The target is a monooxygenase from Bacillota: MKHYQTIIIGAGAAGIGFGSAMQRLGLTNFLIIEKGHIGESFLRWPRTTQFITPSFTTNGFGFPDLNAVIPDTSPAFSFEKEHLSGVEYARYLQLVAAHYNLPIQNETSVLSIDKRDSLFVIKTSKGDFSADYLIMATGEFQNPNTIDIKGADLGMHYGQVDNFHIKSDNPFIIIGGNESACDALTHLVYLGNQVELYTDTFGRKESNPDPSISLSPLTKERLKHIQDHKKEYYSISEGKKAIEIKQIGKQYQVTFDDGSTAESFHKPILSTGFLNTCHLIDGIALFEYDKNQLPIVTEDDESTIVNNCFLIGPSLRQRDTIFCYIYKFRQRFVPVINHIAQREGIILDEDTLEFFKENQMYLDNLACCDVNCDC

The starting design is a 70-residue minibinder: MTKEEREKKRRIRQKVYDFVTKLHGYVTQEQAEKFLKKLAEKHNVKITIDYSNAKFKGGRKWAKFYVELK

Co-folded model of the target and the binder:
């Protein structure tokens, strides 16, 4: 059984960023295990989906590209595009992995994770491994949230759609009111489709300028365009919580909590978000979960029930801080690595730590980030 | 520069980072200058943006800002 100091589960943005930081800090005794290929979740995005966060440096004030996973790289440099597709971003991750010579075992499914005598035992489709530390970087894309809709399997989740460049004489139904719902709406309407969008709340009613809580500038621009030029093609209905989907002949019927219904020949598009994936791996329970199915972690991003198990990536929550964007969760990689180094009695290079701190990829004082911007 | 001074500058940089990311990087020069002026007054520091000495990375200029303790 091969042993590593650290095993990282997942080769998405978080796994590649964390592994690159490990290499740069001189902690090289690790392995990244990926079920598919580097950036697999992004390779599976609808072909029309783009990052809403722009990749460029002209307004960065010397900060790294907001979609970069490590300071000395940039998707904008690699592809000269402001809003990358999933495929383009996966290619960026592959270039980062090659640049840092990351030890990645692709096409390797993790079958179970157990802990024996302070060691993690990771059983895989290509052999077993042991580790002192486990880093969960499995993301959320492979666990669509159906929000308790009865018959949700009769819908089509946003993440399962191949692309939204579709033209039909039959109206589409969209369930949801946030970024992915607006993406689907604007693409379909732009092509001249009739679209009915139903949601409890559209966008966010309380203004908070943080894009993790309100619609991004890109999405607002696209919505304004269809409002100005395609207003007759769509409707947006708030106060409509979908509770059931049935198939009646060739039509799909959505029932809302007020008893009203909507019908379409297309499966309703469920733009209802994603859930954490850490619990999908057999073996020991790695985390406790809150009422929103988010892993509960300590102030050090560590499991509350399994020592030496850490969470990175978009499911991370610390106090009231939401880490769903790359530019937010990348700030936690090096604090976690530094914590591991301290447990192992390893002294990290101060100049390299300063490199991450100077580039805003080291956030350890969450109290300074509880205050909303007062500009 | 002391450790305490370095940490104060980093906290100010974090506030700038939060401002930039709140706007998804779509910050105009006017918005930036207005925000940095208010931030400098609040924390009793001098903040300037230097567009003339931006380093190129990937063929784009990187504007810098500087924090000086008073």
């Amino acid at each position: 059984m091969k042993h590593y100091q650290t095993i990282i589960i997942g080769a998405g943005a978080a796994g590649i960023g964390f592994g690159s930081a490990m290499q740069r800090l001189g902690l090289t005794n690790f392995l990244i295990i990926e079920k598919g290929h580097i950036g697999e979740s992004f390779l599976r995005w609808p072909r029309t989906t783009q990052f809403i966060t722009p990749s460029f440096t002209t307004n960065g004030f010397g900060f790294p590209d907001l979609n970069a996973v490590i300071p000395d790289t940039s998707p904008a440099f690699s592809f000269e595009k402001e809003h990358l597709s999933g495929v383009e971003y996966a290619r960026y991750l592959q270039l980062v992995a090659a640049h840092y010579n990351l030890p990645i075992q692709n096409e390797t499914s993790v079958l179970s994770i157990d802990k024996r005598d302070s060691l993690f035992v990771i059983k895989t489709s290509k052999g077993d491994f042991s580790a002192d530390y486990l880093i969960m970087a499995t993301g959320e894309f492979q666990n669509p949230n159906t929000i308790d809709i009865k018959g949700a399997d009769l819908g089509m989740h946003y993440g399962q759609v191949d692309n939204f460049h579709i033209k039909s004489d039959n109206p589409f139904i969209i369930i949801g009111g946030n970024e992915s719902a607006c993406d689907a709406l604007t693409h379909l309407v732009y092509l001249g489709n009739q679209v009915e969008l139903y949601t409890d709340t559209f966008g966010r009613k309380e203004s908070n300028p943080d894009p993790s809580i309100s619609l991004s500038p890109l999405t607002k621009e696209r919505l304004k365009h269809i409002q100005d030029h395609k207003k007759e093609y769509y409707s947006i209905s708030e106060g409509k919580k979908a509770i059931e989907i049935k198939q009646i002949g060739k039509q799909y019927q959505v029932t809302f909590d007020d008893g009203s219904t909507a019908e379409s020949f297309h499966k309703p598009i469920l733009s209802t978000g994603f859930l954490n994936t850490c619990h999908l791996i057999d073996g020991i329970a790695l985390f406790e979960y809150d009422k929103n199915q988010l892993p509960i972690v300590t102030e050090d991003d560590e499991s509350t029930i399994v020592n030496n198990c850490f969470l990175i990536g978009p499911s991370l929550r610390q106090r009231d801080t939401i880490f769903c964007y790359i530019y937010k969760f990348r700030q936690r990689f090096v604090p976690v690595i530094n914590h591991i180094a301290q447990r192992e009695g390893i002294i990290l290079d101060e100049d390299t730590l300063e490199f991450f701190k100077e580039n805003q990829m080291y956030l350890d004082n969450l109290a300074c980030c509880d205050v909303n911007c007062d500009c | 520069m002391t450790k305490e001074e370095r940490e104060k500058k980093r906290r100010i940089r974090q506030k700038v980072y939060d401002f930039v990311t709140k706007l998804h990087g779509y910050v105009t020069q006017e918005q930036a200058e207005k925000f940095l002026k208010k931030l400098a007054e609040k924390h009793n520091v001098k903040i300037t943006i230097d567009y003339s000495n931006a380093k190129f990375k990937g063929g784009r200029k990187w504007a810098k800002f500087y924090v000086e303790l008073k």

The site combines helices and loops. The target's Phe61, Phe63, Leu66 and Tyr327 offer nonpolar surface, Pro54, Pro211 and Pro217 meet a binder loop, and Arg330 and Gln331 offer hydrogen bonds to the binder's first helix.

All structures and binding effects here come from computation, not measurement. Each trial makes one swap in the template, the best design so far.

## Trial 1: K42F

Would K42F hurt how this binder sticks to the target? Yes, it is predicted to hurt.

In the binder's second helix, Lys42 only grazes the target's Asp374. Phe42 instead rests against the target's Phe61, with the binder docked differently. The new ring may favor a poorer arrangement.

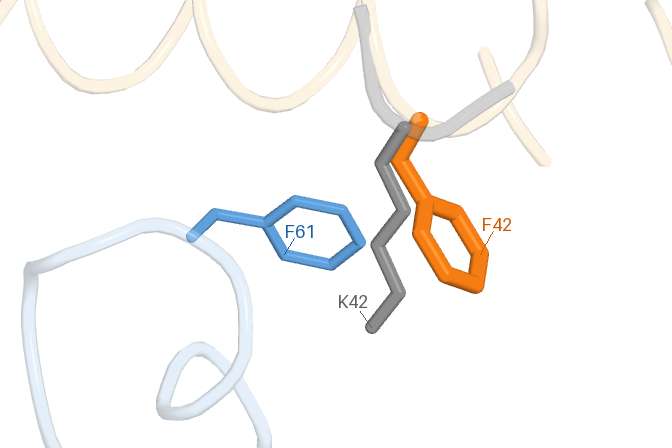
K42F, with the old binder laid onto the new pose, shows the old side chain in gray, the new one in orange and the target's Phe61 in blue. Dashes in these pictures mark polar contacts in a single prediction; the text follows the consensus of the predictions, so the two can differ.

## Trial 2: R13F

How does R13F fare against the template? It is predicted to fare far worse.

Arg13, in the first helix, hydrogen-bonds to the backbone of the target's Glu358. A phenylalanine ring cannot donate that bond, which may be why no reliable binding arrangement emerges.

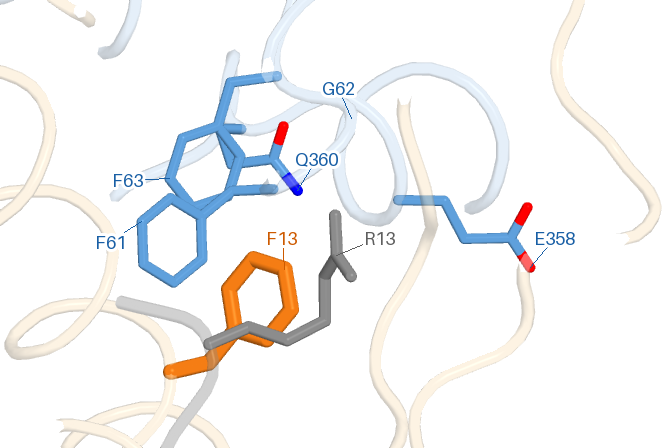
R13F is shown with the target's Phe61, Phe63, Glu358 and Gln360.

## Trial 3: K57V

Should K57V leave binding intact, or change it? Binding is expected to stay about the same.

Lys57, in the second strand, has no lasting contact, and Val57 only brushes the target's Thr58. Neither seems to contribute much, and the template keeps lysine.

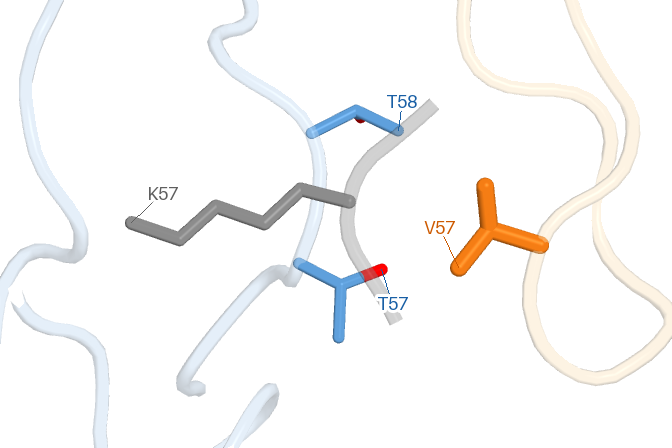
K57V is shown with the target's Thr57 and Thr58, the old binder laid onto the new pose.

## Trial 4: A32Y

Is the binder worse after A32Y? No, it is predicted to bind better, and the swap joins the template.

In the second helix, both Ala32 and Tyr32 lie against the target's Phe61, but tyrosine offers a broad aromatic face. The binder shifts, gaining hydrogen bonds from its His24 backbone to the target's Thr57 and from its Lys64 backbone to the target's Gly60 backbone, while its Phe65 leaves Phe61. Fuller packing and the new bonds plausibly outweigh that loss.

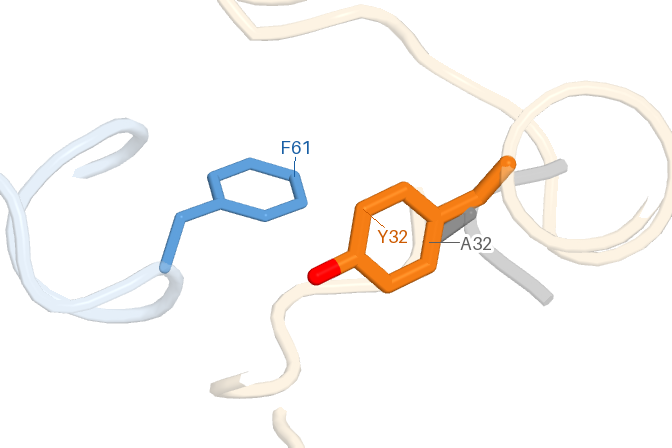
A32Y is shown with the target's Phe61.

## Trial 5: K22Y

What is the binding outcome of K22Y? Predicted binding is severely impaired.

Lys22, in the first helix, sits against the target's Asp210. With tyrosine, the binder cannot be placed with confidence. A flexible, positive side chain probably suits this acidic neighbor better than a bulky ring.

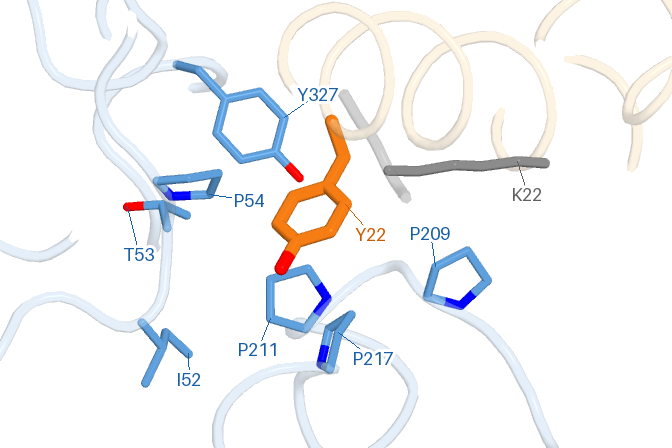
K22Y is shown with the target's Pro54, Pro209, Pro211 and Tyr327.

## Trial 6: V27M

Is V27M likely to hurt the interaction? Yes, a large loss is predicted.

The binder's loop residue Val27 presses on the target's Phe61. Met27 meets the target's Phe63 instead, in a different pose, suggesting that the longer chain does not fit where valine sits.

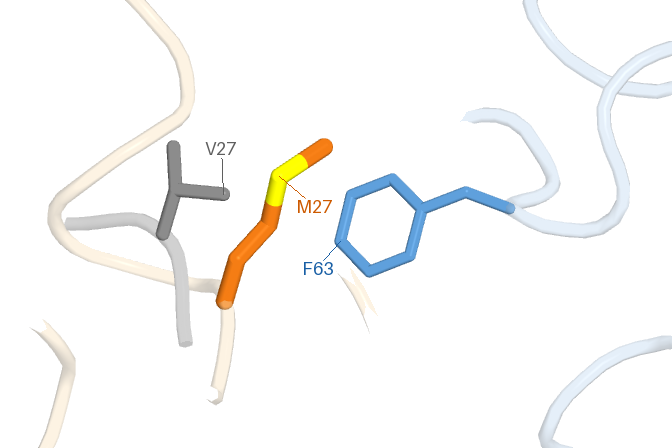
V27M is shown with the target's Phe63, the old binder laid onto the new pose.

## Trial 7: A63K

Would A63K weaken the binder's hold? Yes, it is predicted to.

Ala63, in a binder loop, skims the target's Gly60 and Phe61. Lys63 extends this light contact to Asn59 and Gly62, and the binder shifts. New contacts form elsewhere, but the binder's Gln14 loses the target's Gln331 and Leu363, and its Thr21 loses Leu66. Making room for lysine may unseat the first helix.

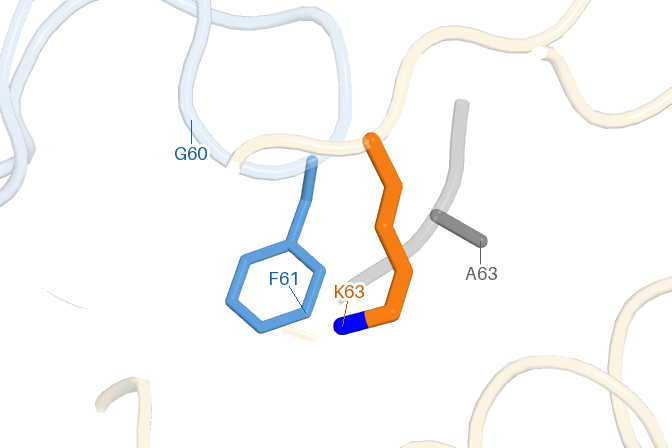
A63K is shown with the target's Gly60 and Phe61.

## Trial 8: V27L

How does V27L compare with the template? Its modelled binding is far worse.

Val27 contacts the target's Phe61, whereas the leucine variant finds no dependable pose. Leucine and methionine are both hydrophobic, so valine's short, branched shape is probably what matters.

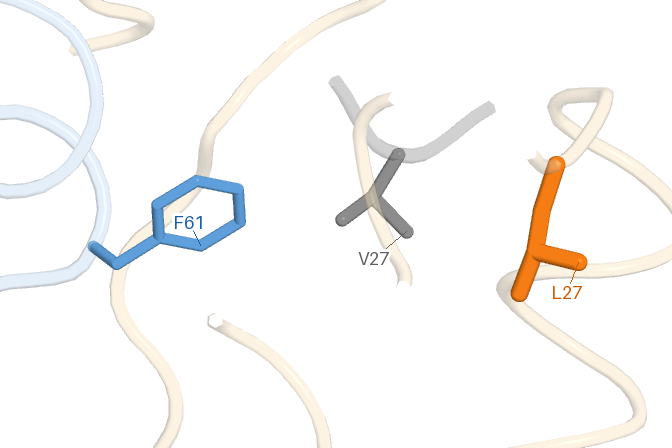
V27L is shown with the target's Phe61, the variant laid onto the template's pose.

## Trial 9: Y26H

Does Y26H preserve binding, or change it? Predicted binding is about the same, and the template keeps tyrosine.

The binder's loop residue Tyr26 lies against the target's Pro54 and Pro217 and hydrogen-bonds to Glu82 and His83. His26 keeps only Pro217. The binder's His24 also loses its bond to the target's Thr57, while its Asp18 gains contact with Val371. The lost bonds may be worth little, perhaps because water can replace them.

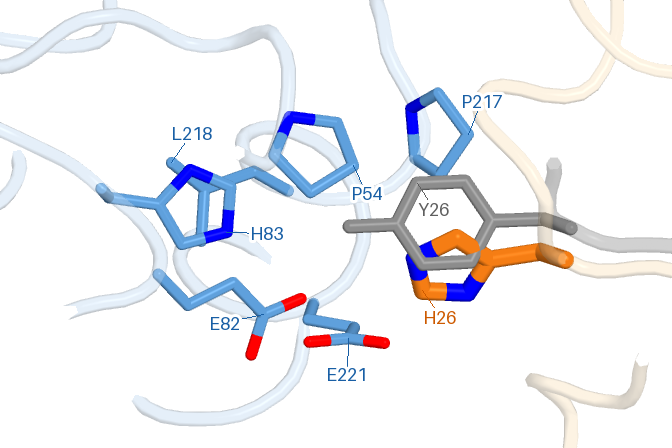
Y26H is shown with the target's Pro54, Glu82, His83 and Pro217.

## Trial 10: T21W

Is the binder worse after T21W? Yes, it is predicted to bind far worse.

Thr21, in the first helix, nestles against the target's Leu66 and Tyr327. Trp21 adds Phe56 and Phe61, and its backbone hydrogen-bonds to Tyr327. However, the binder's His24 loses its bond to the target's Thr57, and its Tyr26 loses Pro54 and His83. The large ring seems to gain contacts at the neighboring loop's expense.

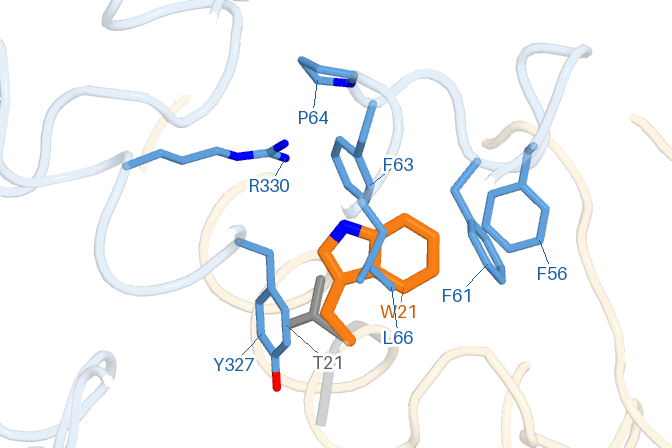
T21W is shown with the target's Phe56, Phe61, Leu66 and Tyr327.

## Trial 11: F65L

What does F65L do to binding? It impairs predicted binding.

Phe65, in the fourth strand, rests on the target's Phe63, while Leu65 only grazes Phe61 and Gly62. The binder shifts and gains hydrogen bonds, but its Thr21, Lys22 and His24 lose the target's Leu66, Asp210 and Pro54, respectively. The aromatic pairing probably helps keep the binder seated.

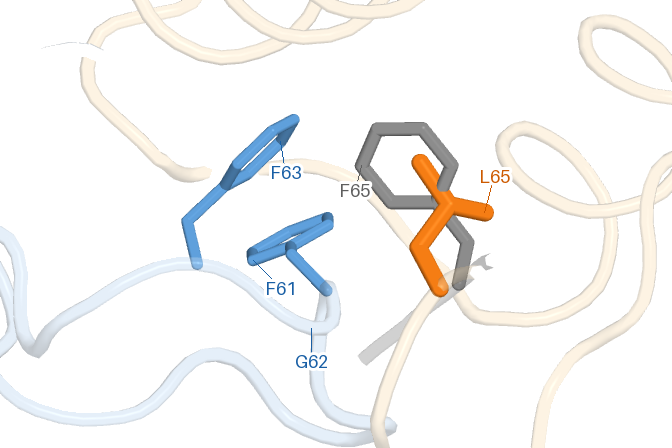
F65L is shown with the target's Phe61, Gly62 and Phe63, the old binder laid onto the new pose.

## Trial 12: V16F

Is V16F likely to harm the interaction? Yes, the predicted harm is large.

Val16, in the first helix, touches the target's Phe63, and Phe16 reaches Phe61 too. Despite further new contacts, the binder's Gln14, Thr21 and Lys22 come away from the target's Leu363, Leu66 and Asp210. The extra bulk may lever the helix out of place.

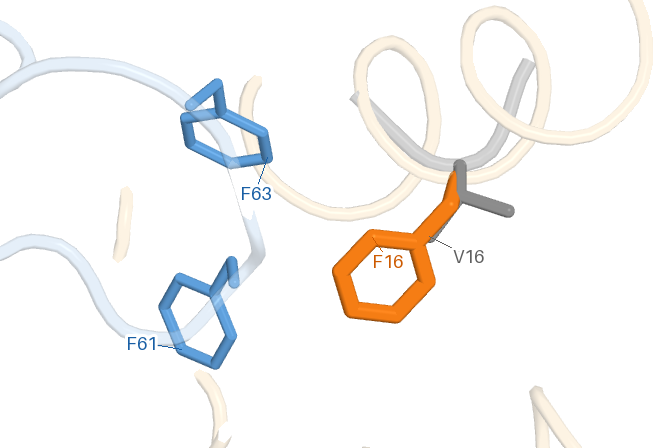
V16F is shown with the target's Phe61 and Phe63.

## Trial 13: K61I

Would K61I hurt how the binder sticks? No, it is predicted to help, and it joins A32Y in the template.

The binder's Lys61, in the third strand, has no stable contact, and Ile61 scarcely reaches the target's Phe61. Contacts do not explain the gain. Isoleucine branches at its beta carbon, a shape that favors strands, so it may steady the fold.

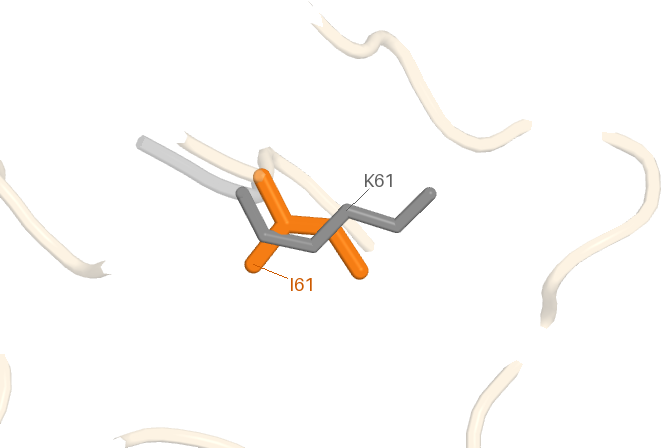
K61I is shown with no target residue close enough to draw.

## Trial 14: D18P

How does D18P fare against the template? Its computed binding is far worse.

Asp18 makes no persistent target contact, yet with Pro18 no convincing complex emerges. Proline lacks the backbone hydrogen that a helix needs, so it probably distorts the first helix, which carries much of the interface.

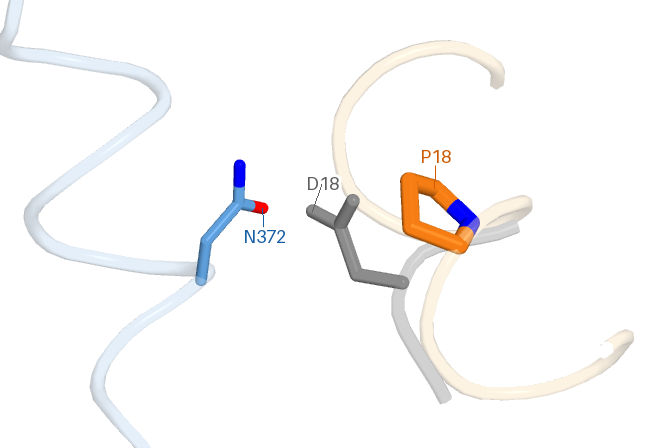
D18P is shown with the target's Asn372, the variant laid onto the template's pose.

## Trial 15: I61L

Should I61L leave binding intact, or change it? A change for the worse is predicted, so isoleucine stays.

The binder's Ile61 and Leu61 both just brush the target's Phe61, so contacts do not separate them. Leucine is similarly hydrophobic but lacks the beta branch, which fits the idea that strand preference matters here.

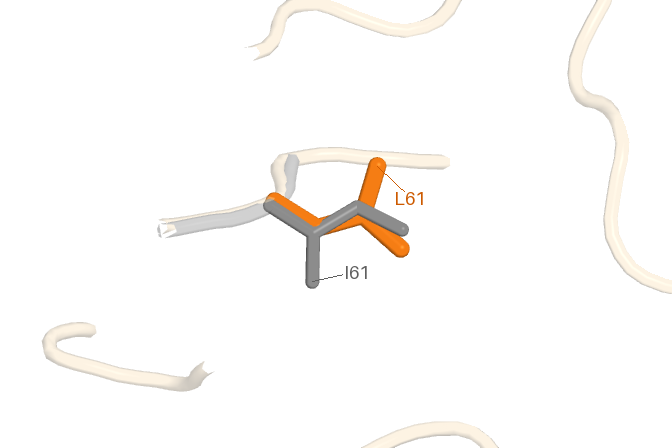
I61L is shown with no target residue close enough to draw.

## What this target wants

The best design carries A32Y and K61I. It is predicted to bind far better than the start, with a confidently modelled interface.

Its sequence is: MTKEEREKKRRIRQKVYDFVTKLHGYVTQEQYEKFLKKLAEKHNVKITIDYSNAKFKGGRIWAKFYVELK

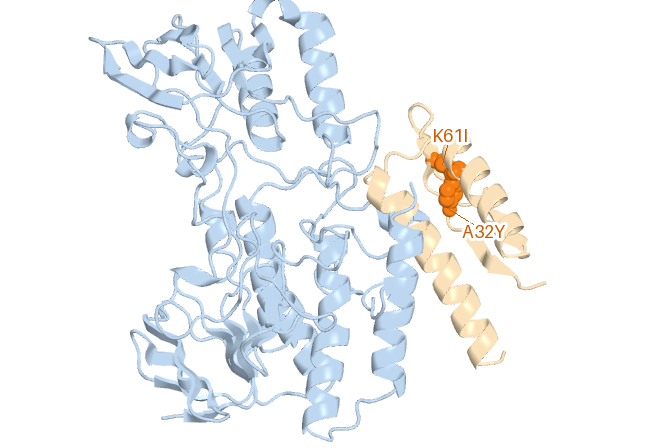
The final complex shows the target in pale blue and the binder in pale orange, with the A32Y and K61I side chains as orange spheres.

The predictions favor closely fitted hydrophobic packing around the target's Phe61 and Phe63. The binder's Val20, Val27, Tyr32 and Trp62 cover the former, and its Val16, Tyr17 and Phe65 cover the latter. Aromatic rings are preferred at binder positions 32 and 65, and compact valine at 16 and 27.

Around this core, the predictions favor small side chains at binder positions 21 and 63, lysine at 22, arginine at 13 and isoleucine at 61. The binder's Tyr17 hydrogen-bonds to the target's Tyr327 and Arg330, and its His24 sits among the target's prolines and tyrosines, though no trial tests either. The backbone of the binder's Ala63 and Lys64 pairs with the target's Gly60. Histidine at binder position 26 and valine at 57 appear tolerated.

The predictions disfavor added bulk at binder positions 16, 21, 27 and 63, aromatic swaps at 13, 22 and 42, and proline within the first helix. Extra contacts at one position are a poor guide when the rest of the interface loosens.